# Fitting a minibinder to an LNS2/PITP domain-containing protein

A phenylalanine in a target loop lies at the middle of this site, where both helices of a 64-residue minibinder meet it. The target is an LNS2/PITP domain-containing protein from Pseudomonadota, possibly just one domain of it. All structures and outcomes here are model predictions, and experiments might show something different.

Target sequence: MRLFAFAAMALGVSGCAQVPPAEVPPTSATQHHVVVLDIDGTLTPNNADVFEPRPSAAEAVGALSKKGYKIVYVTTRIPLFQSMLPKWLQDNGFPDGSSLHIAQTSEERADPSDFKAGILALYSQKGWSLDYAYGDSSTDFTAYAKAGIPREHVFALKRRDAKVCQDGAYQACLDGWSEHLPYIEREIPSAR

Starting binder: QSNLTPAERQREMDRLSRRLRVLVPIIMANPGNRRAKRTVRRLTIRYFRLLAEAAGFDNYNIVQ

Computed backbone of the complex, before any changes:
């Protein structure tokens, strides 16, 4: 509950939001293309295992970054686990940790597709091309479709212990990142 | 669906939140602490279930 983040609360009782809203950067002379990533269930095996990176996730995202894509993370992770995210990304070798967009209010968390689509619309307004996206939930796929990412460039990650990926518009349902590495190498064009 | 009243549900969510806040830095300092990770997973699942009930609806995909 963000109600206790106001300065009028007693000193030392509760703080402000632990991860402030990120700004959407402008494009640069050398970078114009984005890959969008959810975190929970996409870079982790499911929403309850918040400390465990999926096998090969950092390698795959790193390969996308080496091809010149800006990596953009969008998440509605609850406040209890937000403050660890910047360090968690860094410690596990994920690039572009400053492009981490976390829902700031209970209203944003209650409508993940709207929150994520809104962030992506800001990237488009600033001239970014949203080329590929990865998620694990139906709200991810709804957000990506709203943002104009073609389904052929959207990939779903199957949560640990699920039999299928959640419903949505995507090209493929992946069991994990490892099987996707050849696709990144061979099929995803250089963004340089 | 739990058998908790709204007030009981909020108290339980507050209790879970306090426990989770203690465990997160422990795991960040030592990612090999499997016992702490299992505990966080269990408490988080329970917290998400109660959160979905507080929102007054279907707990399909309680997490994202």
């Amino acid at each position: 509950m963000r109600l206790f983040a106001f300065a009028a609360m007693a000193l030392g009782v509760s703080g402000c939001a632990q991860v402030p809203p990120a700004e959407v950067p402008p494009t640069s002379a050398t970078q114009h293309h984005v890959v969008v990533l959810d975190i929970d269930g996409t870079l982790t095996p499911n929403n309850a295992d918040v400390f465990e990176p999926r096998p090969s996730a950092a390698e795959a995202v790193g390969a996308l970054s080496k091809k010149g894509y800006k990596i953009v993370y969008v998440t509605t992770r609850i406040p209890l686990f937000q403050s660890m995210l910047p360090k968690w990304l860094q410690d596990n070798g994920f690039p572009d940790g400053s492009s981490l967009h976390i829902a700031q209010t209970s209203e944003e968390r209650a409508d993940p597709s709207d929150f994520k689509a809104g962030i992506l619309a800001l990237y488009s307004q600033k001239g970014w091309s949203l080329d590929y996206a990865y998620g694990d939930s139906s709200t991810d796929f709804t957000a990506y479709a709203k943002a104009g990412i073609p389904r052929e460039h959207v990939f779903a990650l199957k949560r640990r212990d699920a039999k299928v990926c959640q419903d949505g518009a995507y090209q493929a349902c992946l069991d994990g990142w490892s099987e996707h590495l050849p696709y990144i190498e061979r099929e995803i064009p250089s963004a340089r | 669906q739990s058998n908790l009243t709204p007030a009981e549900r909020q108290r339980e969510m507050d209790r879970l939140s306090r426990r989770l806040r203690v465990l997160v830095p422990i795991i960040m300092a030592n990612p090999g602490n499997r016992r702490a990770k299992r505990t966080v997973r269990r408490l988080t699942i329970r917290y998400f279930r109660l959160l979905a009930e507080a929102a007054g609806f279907d707990n399909y995909n309680i997490v994202q």

That phenylalanine is target Phe81, which forms a hydrophobic patch with Phe51, Ile78, Leu80 and Met84. Beside it runs a more polar target loop carrying Asn47, Ala48 and Asp49. Each trial makes substitutions in the incumbent, the best binder so far, and is judged against it. Substitutions carry forward only when the variant becomes the incumbent.

## The helical face and its edges

Q: Binder Thr44, in helix 2, rests against target Ala48 and Phe81. What does Thr44→Lys do in trial 1?

A: It gives a far poorer predicted binder, which cannot be placed reliably on the target. A long, charged side chain probably finds neither room nor a partner in this close, nonpolar spot.

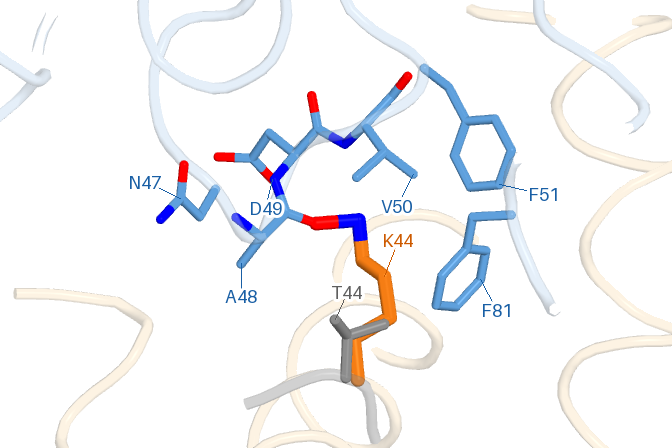
Thr44→Lys, with the old side chain gray, the new one orange, and target residues including Ala48 and Phe81 blue. Each close-up shows one of several predicted models, with close polar atoms joined by dashes; the description keeps to bonds found in a majority of the models.

Q: Trial 2 makes Arg21→Met in helix 1, where the arginine touches target Leu80. How does it fare?

A: Predicted binding is about the same. Methionine still meets Leu80, while the binder moves and its Val63 loses a backbone hydrogen bond to target Asn47. The Leu80 contact apparently needs no positive charge.

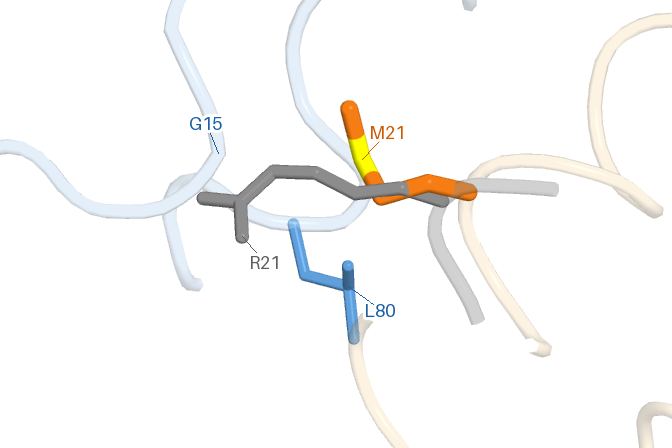
Arg21→Met with target Gly15 and Leu80.

Q: Trial 3 combines Ser17→Asp + Met28→Tyr + Lys37→Leu + Leu51→Phe. Binder Ser17 touches target Leu80, and Met28 lies against target Phe51, Met84, Lys87 and Trp88. Binder Lys37 and Leu51 graze target Phe51 and Ile78, respectively. What follows?

A: The variant is a far poorer predicted binder, with no dependable bound arrangement. A charge beside Leu80 or crowding by the new rings could be responsible, but no substitution can be singled out.

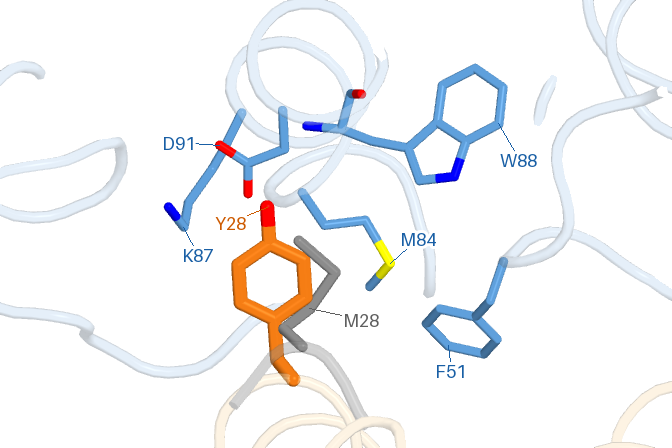
Met28→Tyr with target Phe51, Met84, Lys87 and Trp88.

Q: Trial 4 makes Arg21→Met + Tyr47→Phe + Val63→Ser + Gln64→Ile. Binder Arg21 and Tyr47 touch target Leu80 and Ile78, respectively. In the binder's tail, Val63 has a backbone hydrogen bond to target Asn47, and Gln64 makes only glancing contacts. What is the effect?

A: The variant is a comparable predicted binder. Met21 and Phe47 keep their partners, Ser63 loses the hydrogen bond and brushes target Arg159, and Ile64 settles against target Asn46 and Ala48. Gains and losses in the tail may cancel.

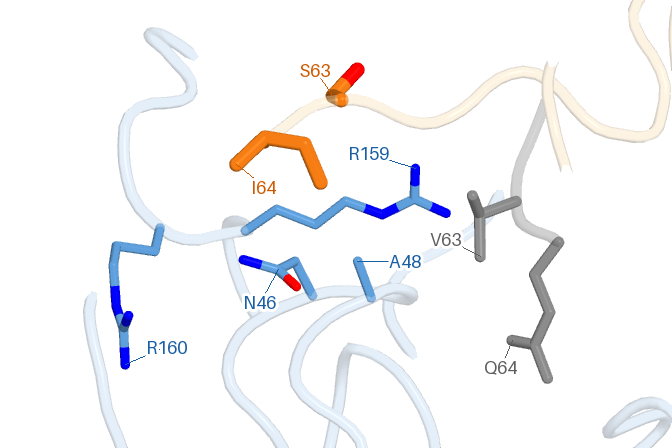
Gln64→Ile + Val63→Ser with target Asn46, Ala48 and Arg159, the old binder overlaid on the new pose.

Q: Binder Ile27, in helix 1, leans on target Phe51. What happens with its isomer, Ile27→Leu, in trial 5?

A: The result is a poorer predicted binder. Leu27 has no lasting target contact, and as the binder resettles, its Phe48 gains target Phe81 while its Ile45 loses target Ala48. Side-chain shape may affect how the helix sits, since hydrophobicity hardly changes.

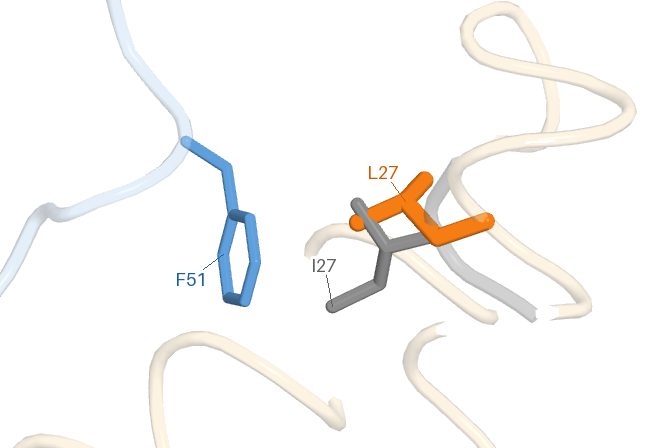
Ile27→Leu with target Phe51.

Q: Binder Arg41, in helix 2, lies along target Ala48 and Asp49 and forms a salt bridge with the latter. What comes of Arg41→Ile in trial 6?

A: A far poorer predicted binder results, without a reliable docking position. Isoleucine cannot pair with a carboxylate, so loss of the salt bridge is the likely cause.

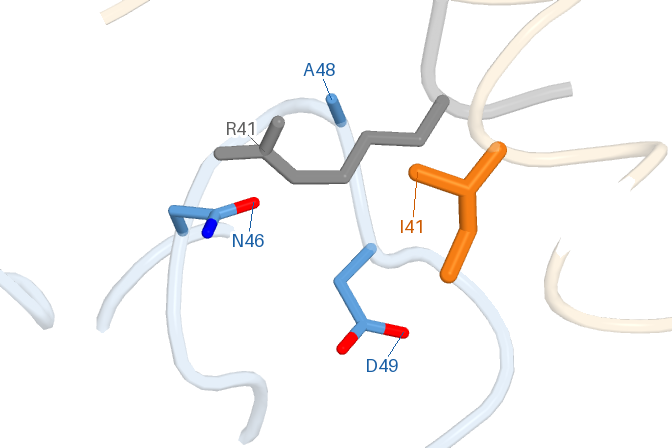
Arg41→Ile with target Asn46, Ala48 and Asp49.

Q: Trial 7 makes Arg21→Glu + Ile27→Met + Met28→Asp + Val63→Leu. In order, the old residues meet target Leu80, Phe51, the patch around Met84 and Trp88, and Asn47. How does the set compare?

A: It leaves predicted binding roughly level. Glu21 meets target Cys16, Met27 keeps Phe51, Asp28 only grazes target Met84 and Lys87, and Leu63 makes backbone hydrogen bonds to target Asn47 and Arg159. The binder repositions, bringing its Phe48 onto target Ala48, Val50 and Phe81, which may offset the packing lost in helix 1.

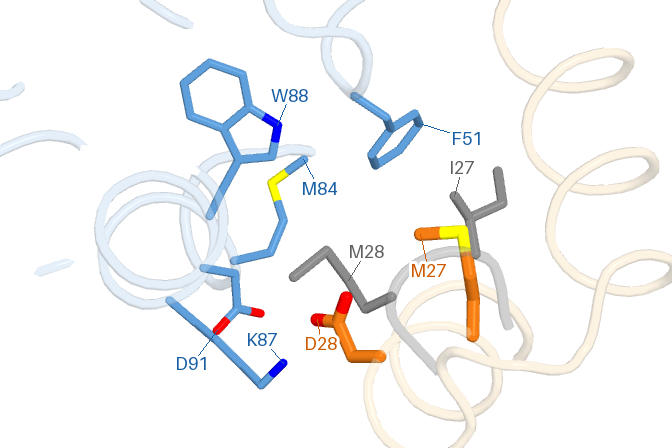
Met28→Asp + Ile27→Met with target Phe51, Met84, Lys87 and Trp88.

Q: Binder Val40, in helix 2, contacts target Phe51 and Phe81. What does trial 8, Val40→Phe, produce?

A: It produces a better predicted binder, which becomes the incumbent. Phe40 keeps both aromatic partners and also reaches target Val50. The larger ring plausibly fills this hydrophobic space more fully, outweighing the contacts that binder Val24, Ile45 and Val63 lose with target Phe81, Ala48 and Asn47, respectively.

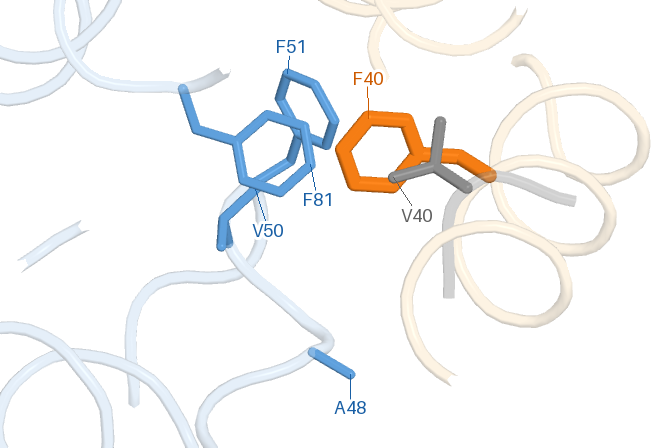
Val40→Phe with target Val50, Phe51 and Phe81.

Q: Trial 9 makes Ser17→Met + Arg21→Phe + Thr44→Asn + Asp58→Met. Binder Ser17 and Arg21 touch target Leu80, Thr44 meets target Ala48 and Phe81, and Asp58 in the tail has no regular partner. What is the outcome?

A: This is a far poorer predicted binder. In an altered pose, Met17 reaches Leu80 and Phe81, Phe21 only skims Leu80, and Met58 stays free. Asn44 trades its packing for a hydrogen bond to the Ala48 backbone. A polar amide beside Phe81 may be costly, although its effect is not isolated.

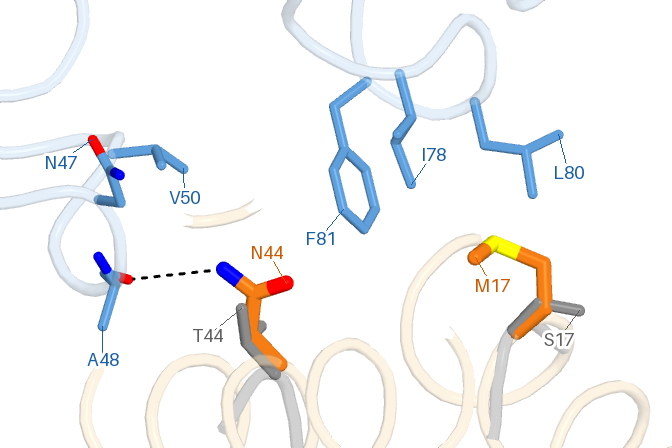
Thr44→Asn + Ser17→Met with target Ala48, Leu80 and Phe81.

## The tail and the neighbouring helix positions

Q: Trial 10 makes Ser17→Thr + Leu20→Ala + Phe48→Trp + Ile62→Arg. Binder Ser17 touches target Leu80, Leu20 covers target Leu80 and Phe81, Phe48 meets target Asn47 and Ile78, and Ile62 brushes target Arg159. How does it fare?

A: The combination is a poorer predicted binder, and it sits differently. Thr17 keeps Leu80, Trp48 keeps Ile78 and hydrogen-bonds to the Asn47 backbone, and Arg62 grazes target Thr139. Ala20 loses Phe81 and scarcely reaches Leu80, so reduced hydrophobic cover is one possible cause.

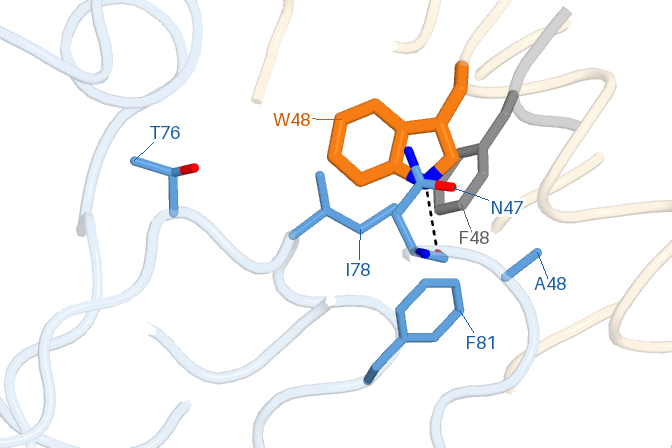
Phe48→Trp with target Asn47, Ile78 and Phe81.

Q: Trial 11 makes Ile27→Val + Lys37→Arg + Arg41→Lys + Ile62→Gln. Binder Ile27 rests on target Phe51, Lys37 grazes that ring, Arg41 pairs with target Asp49, and Ile62 brushes target Arg159. What results?

A: Predicted binding changes little. Val27 and Arg37 hold no consistent contact, and Gln62 still brushes Arg159. The binder moves, losing some helix packing while its Tyr60 and Asn61 engage the target. Lys41 keeps the Asp49 salt bridge despite lying near target Arg160, which suggests that either positive side chain can serve.

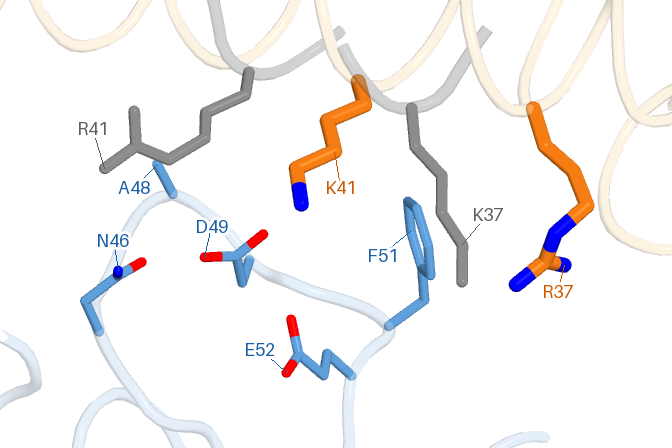
Arg41→Lys + Lys37→Arg with target Asp49, Phe51 and Glu52.

Q: Binder Ile62, in the tail, makes only slight contact with target Arg159. What does Ile62→Pro do in trial 12?

A: It yields a better predicted binder, and Pro62 joins Phe40 in the incumbent. In an adjusted pose, Pro62 rests on target Ala48 and forms a backbone-to-backbone hydrogen bond with target Asn47. Binder Tyr60 also hydrogen-bonds to Asn47, which binder Phe48 leaves, and Val63 meets target Asn46. Proline restricts backbone rotation and may hold the tail in a shape that suits this loop.

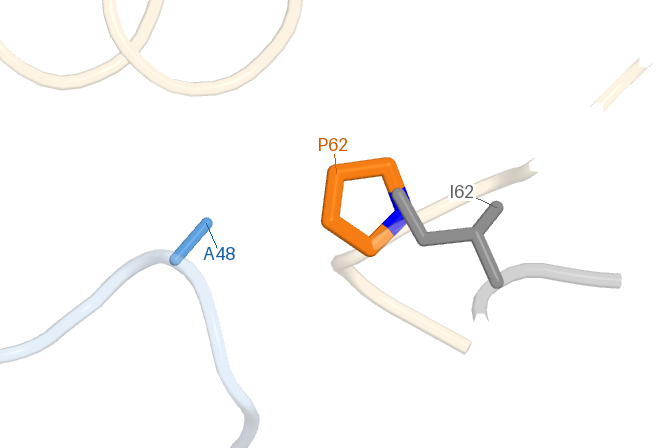
Ile62→Pro with target Ala48, the old binder overlaid on the new pose.

## The hydrophobic patch and its rim

Q: Binder Asp14, in helix 1, has no persistent contact with the target. What follows from reversing its charge with Asp14→Lys in trial 13?

A: The variant is about as good a predicted binder as the incumbent. Lys14 also has no regular partner, which probably explains why the charge matters so little.

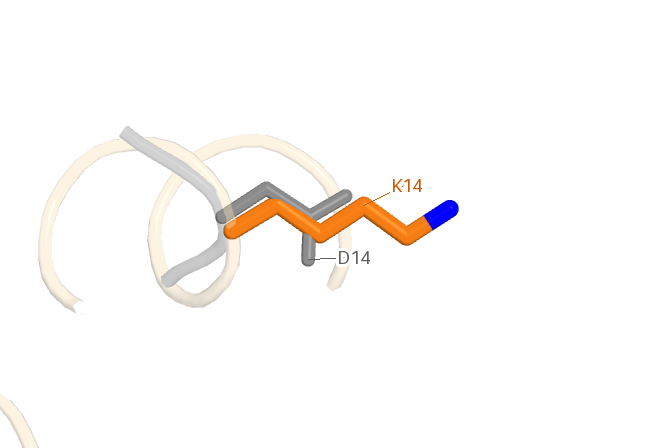
Asp14→Lys, with no target residue near enough to draw.

Q: Trial 14 makes Asp14→Lys + Ser17→Ala + Thr44→Ala + Phe48→Leu. Binder Asp14 is free, Ser17 touches target Leu80, Thr44 meets target Ala48 and Phe81, and Phe48 now lies on target Ile78 and Phe81. How does the set compare?

A: It is a better predicted binder, and all four substitutions enter the incumbent. Lys14 stays free, both alanines keep their predecessors' partners, and Leu48 fits against target Asn47, Ala48 and Phe81. Binder Lys37 gains a salt bridge with target Glu52, and binder Leu51 reaches target Ile78. Smaller side chains may let the helices sit more snugly. The credit belongs to the set, though Asp14→Lys does little alone.

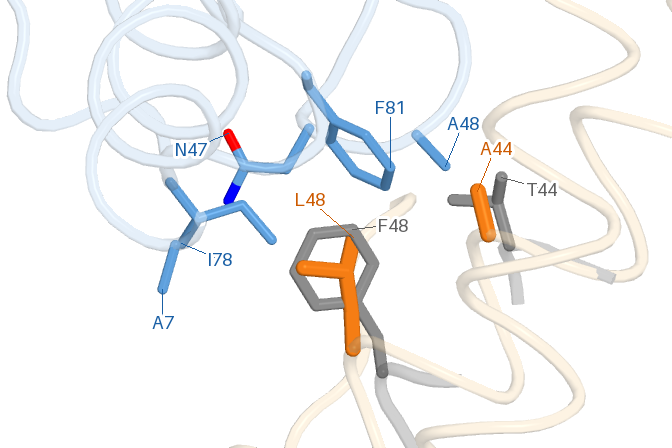
Phe48→Leu + Thr44→Ala with target Asn47, Ala48, Ile78 and Phe81.

Q: Binder Leu20, in helix 1, covers target Leu80 and Phe81. What is the effect of Leu20→Tyr in trial 15?

A: Tyrosine makes a poorer predicted binder. It keeps both partners, but binder Arg21 loses Leu80, while Gln64 gains a backbone hydrogen bond to target Arg159. The bulkier ring and its hydroxyl may suit this nonpolar surface less well than leucine does.

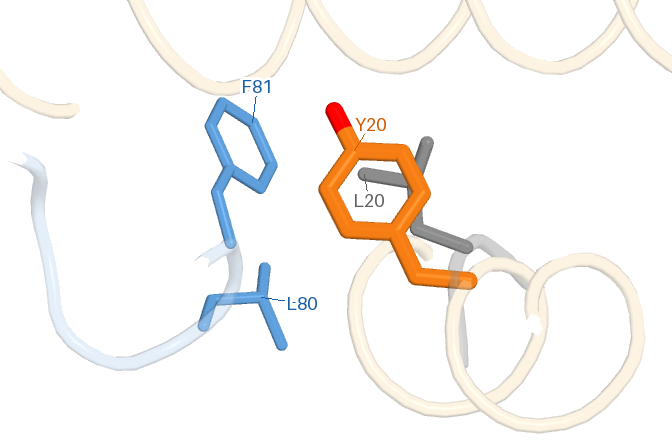
Leu20→Tyr with target Leu80 and Phe81.

Q: Binder Lys37, in helix 2, now lies against target Glu52 in a salt bridge. What does Lys37→His do in trial 16?

A: Predicted binding holds about steady. His37 gives up Glu52 and leans on target Phe51, and binder Met28 loses target Trp88. Either the salt bridge contributes little or the new ring contact compensates.

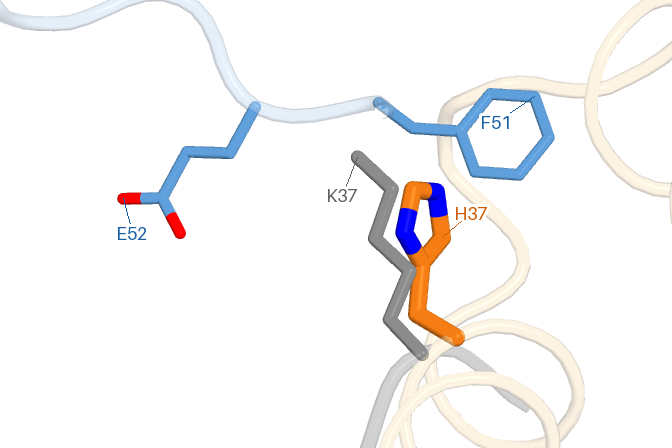
Lys37→His with target Phe51 and Glu52.

Q: Binder Met28, in helix 1, spans target Phe51, Met84, Lys87 and Trp88. How does Met28→Gln fare in trial 17?

A: It gives a similar predicted binder. Gln28 retains only Met84 and hydrogen-bonds to its backbone. That bond may replace the lost packing, or methionine's broad contact may be worth less than it appears.

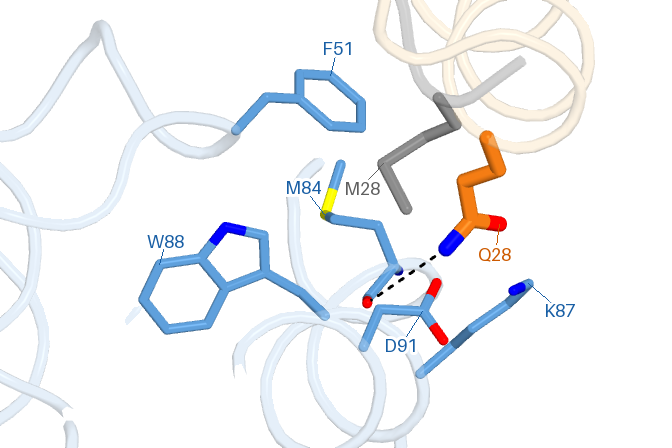
Met28→Gln with target Phe51, Met84, Lys87 and Trp88.

Q: Binder Ile27 still rests on target Phe51. What comes of Ile27→Phe in trial 18?

A: The variant is a poorer predicted binder. Phe27 keeps Phe51, but binder Lys37 and Ala44 lose their packing against target Glu52 and Ala48, respectively. The ring may disturb the seating of helix 2, which again points to shape at position 27.

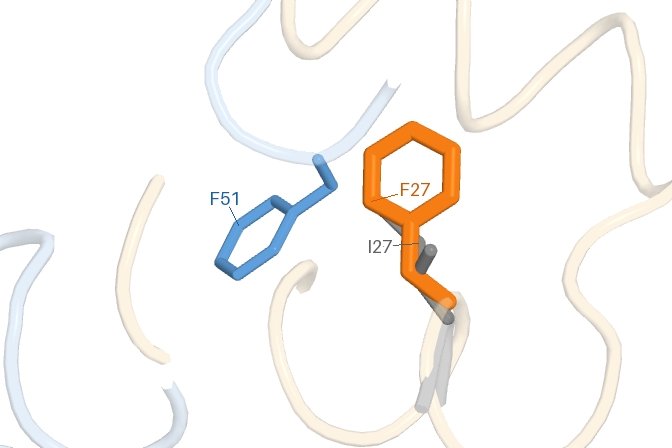
Ile27→Phe with target Phe51.

## The whole interface

The best design is the variant from trial 14, a far better predicted binder than the start, with a confidently modelled interface. It carries Asp14→Lys + Ser17→Ala + Val40→Phe + Thr44→Ala + Phe48→Leu + Ile62→Pro.

Final binder: QSNLTPAERQREMKRLARRLRVLVPIIMANPGNRRAKRTFRRLAIRYLRLLAEAAGFDNYNPVQ

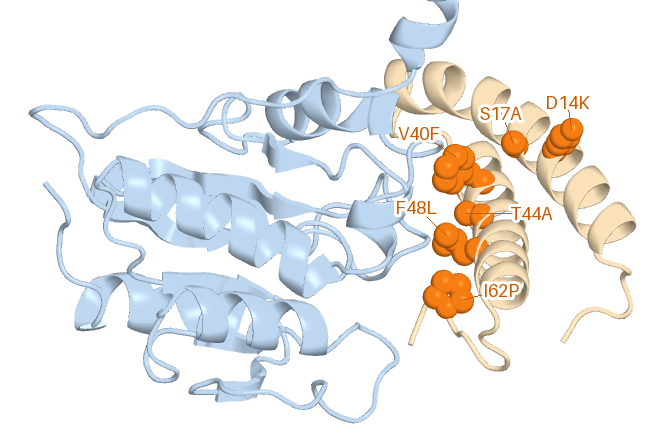
The final complex, with the target pale blue, the binder pale orange, and side chains that differ from the start as orange spheres.

The predictions favor a closely fitted hydrophobic face over target Phe51, Leu80 and Phe81. On the binder, that means an aromatic ring at position 40, leucine at 20 and isoleucine at 27, with alanines at 17 and 44 and leucine at 48 supported as a group. Along the polar loop, they favor a positive side chain at binder position 41 for target Asp49, and proline at 62, where the tail's backbone meets target Asn47. Binder positions 14, 21, 28 and 37 each tolerate the single substitution tried there.

The predictions most strongly disfavor lysine at binder position 44 and isoleucine in place of the charge at 41. They also disfavor tyrosine at 20 and leucine or phenylalanine at 27, so added bulk appears to pay only where the target has room for it.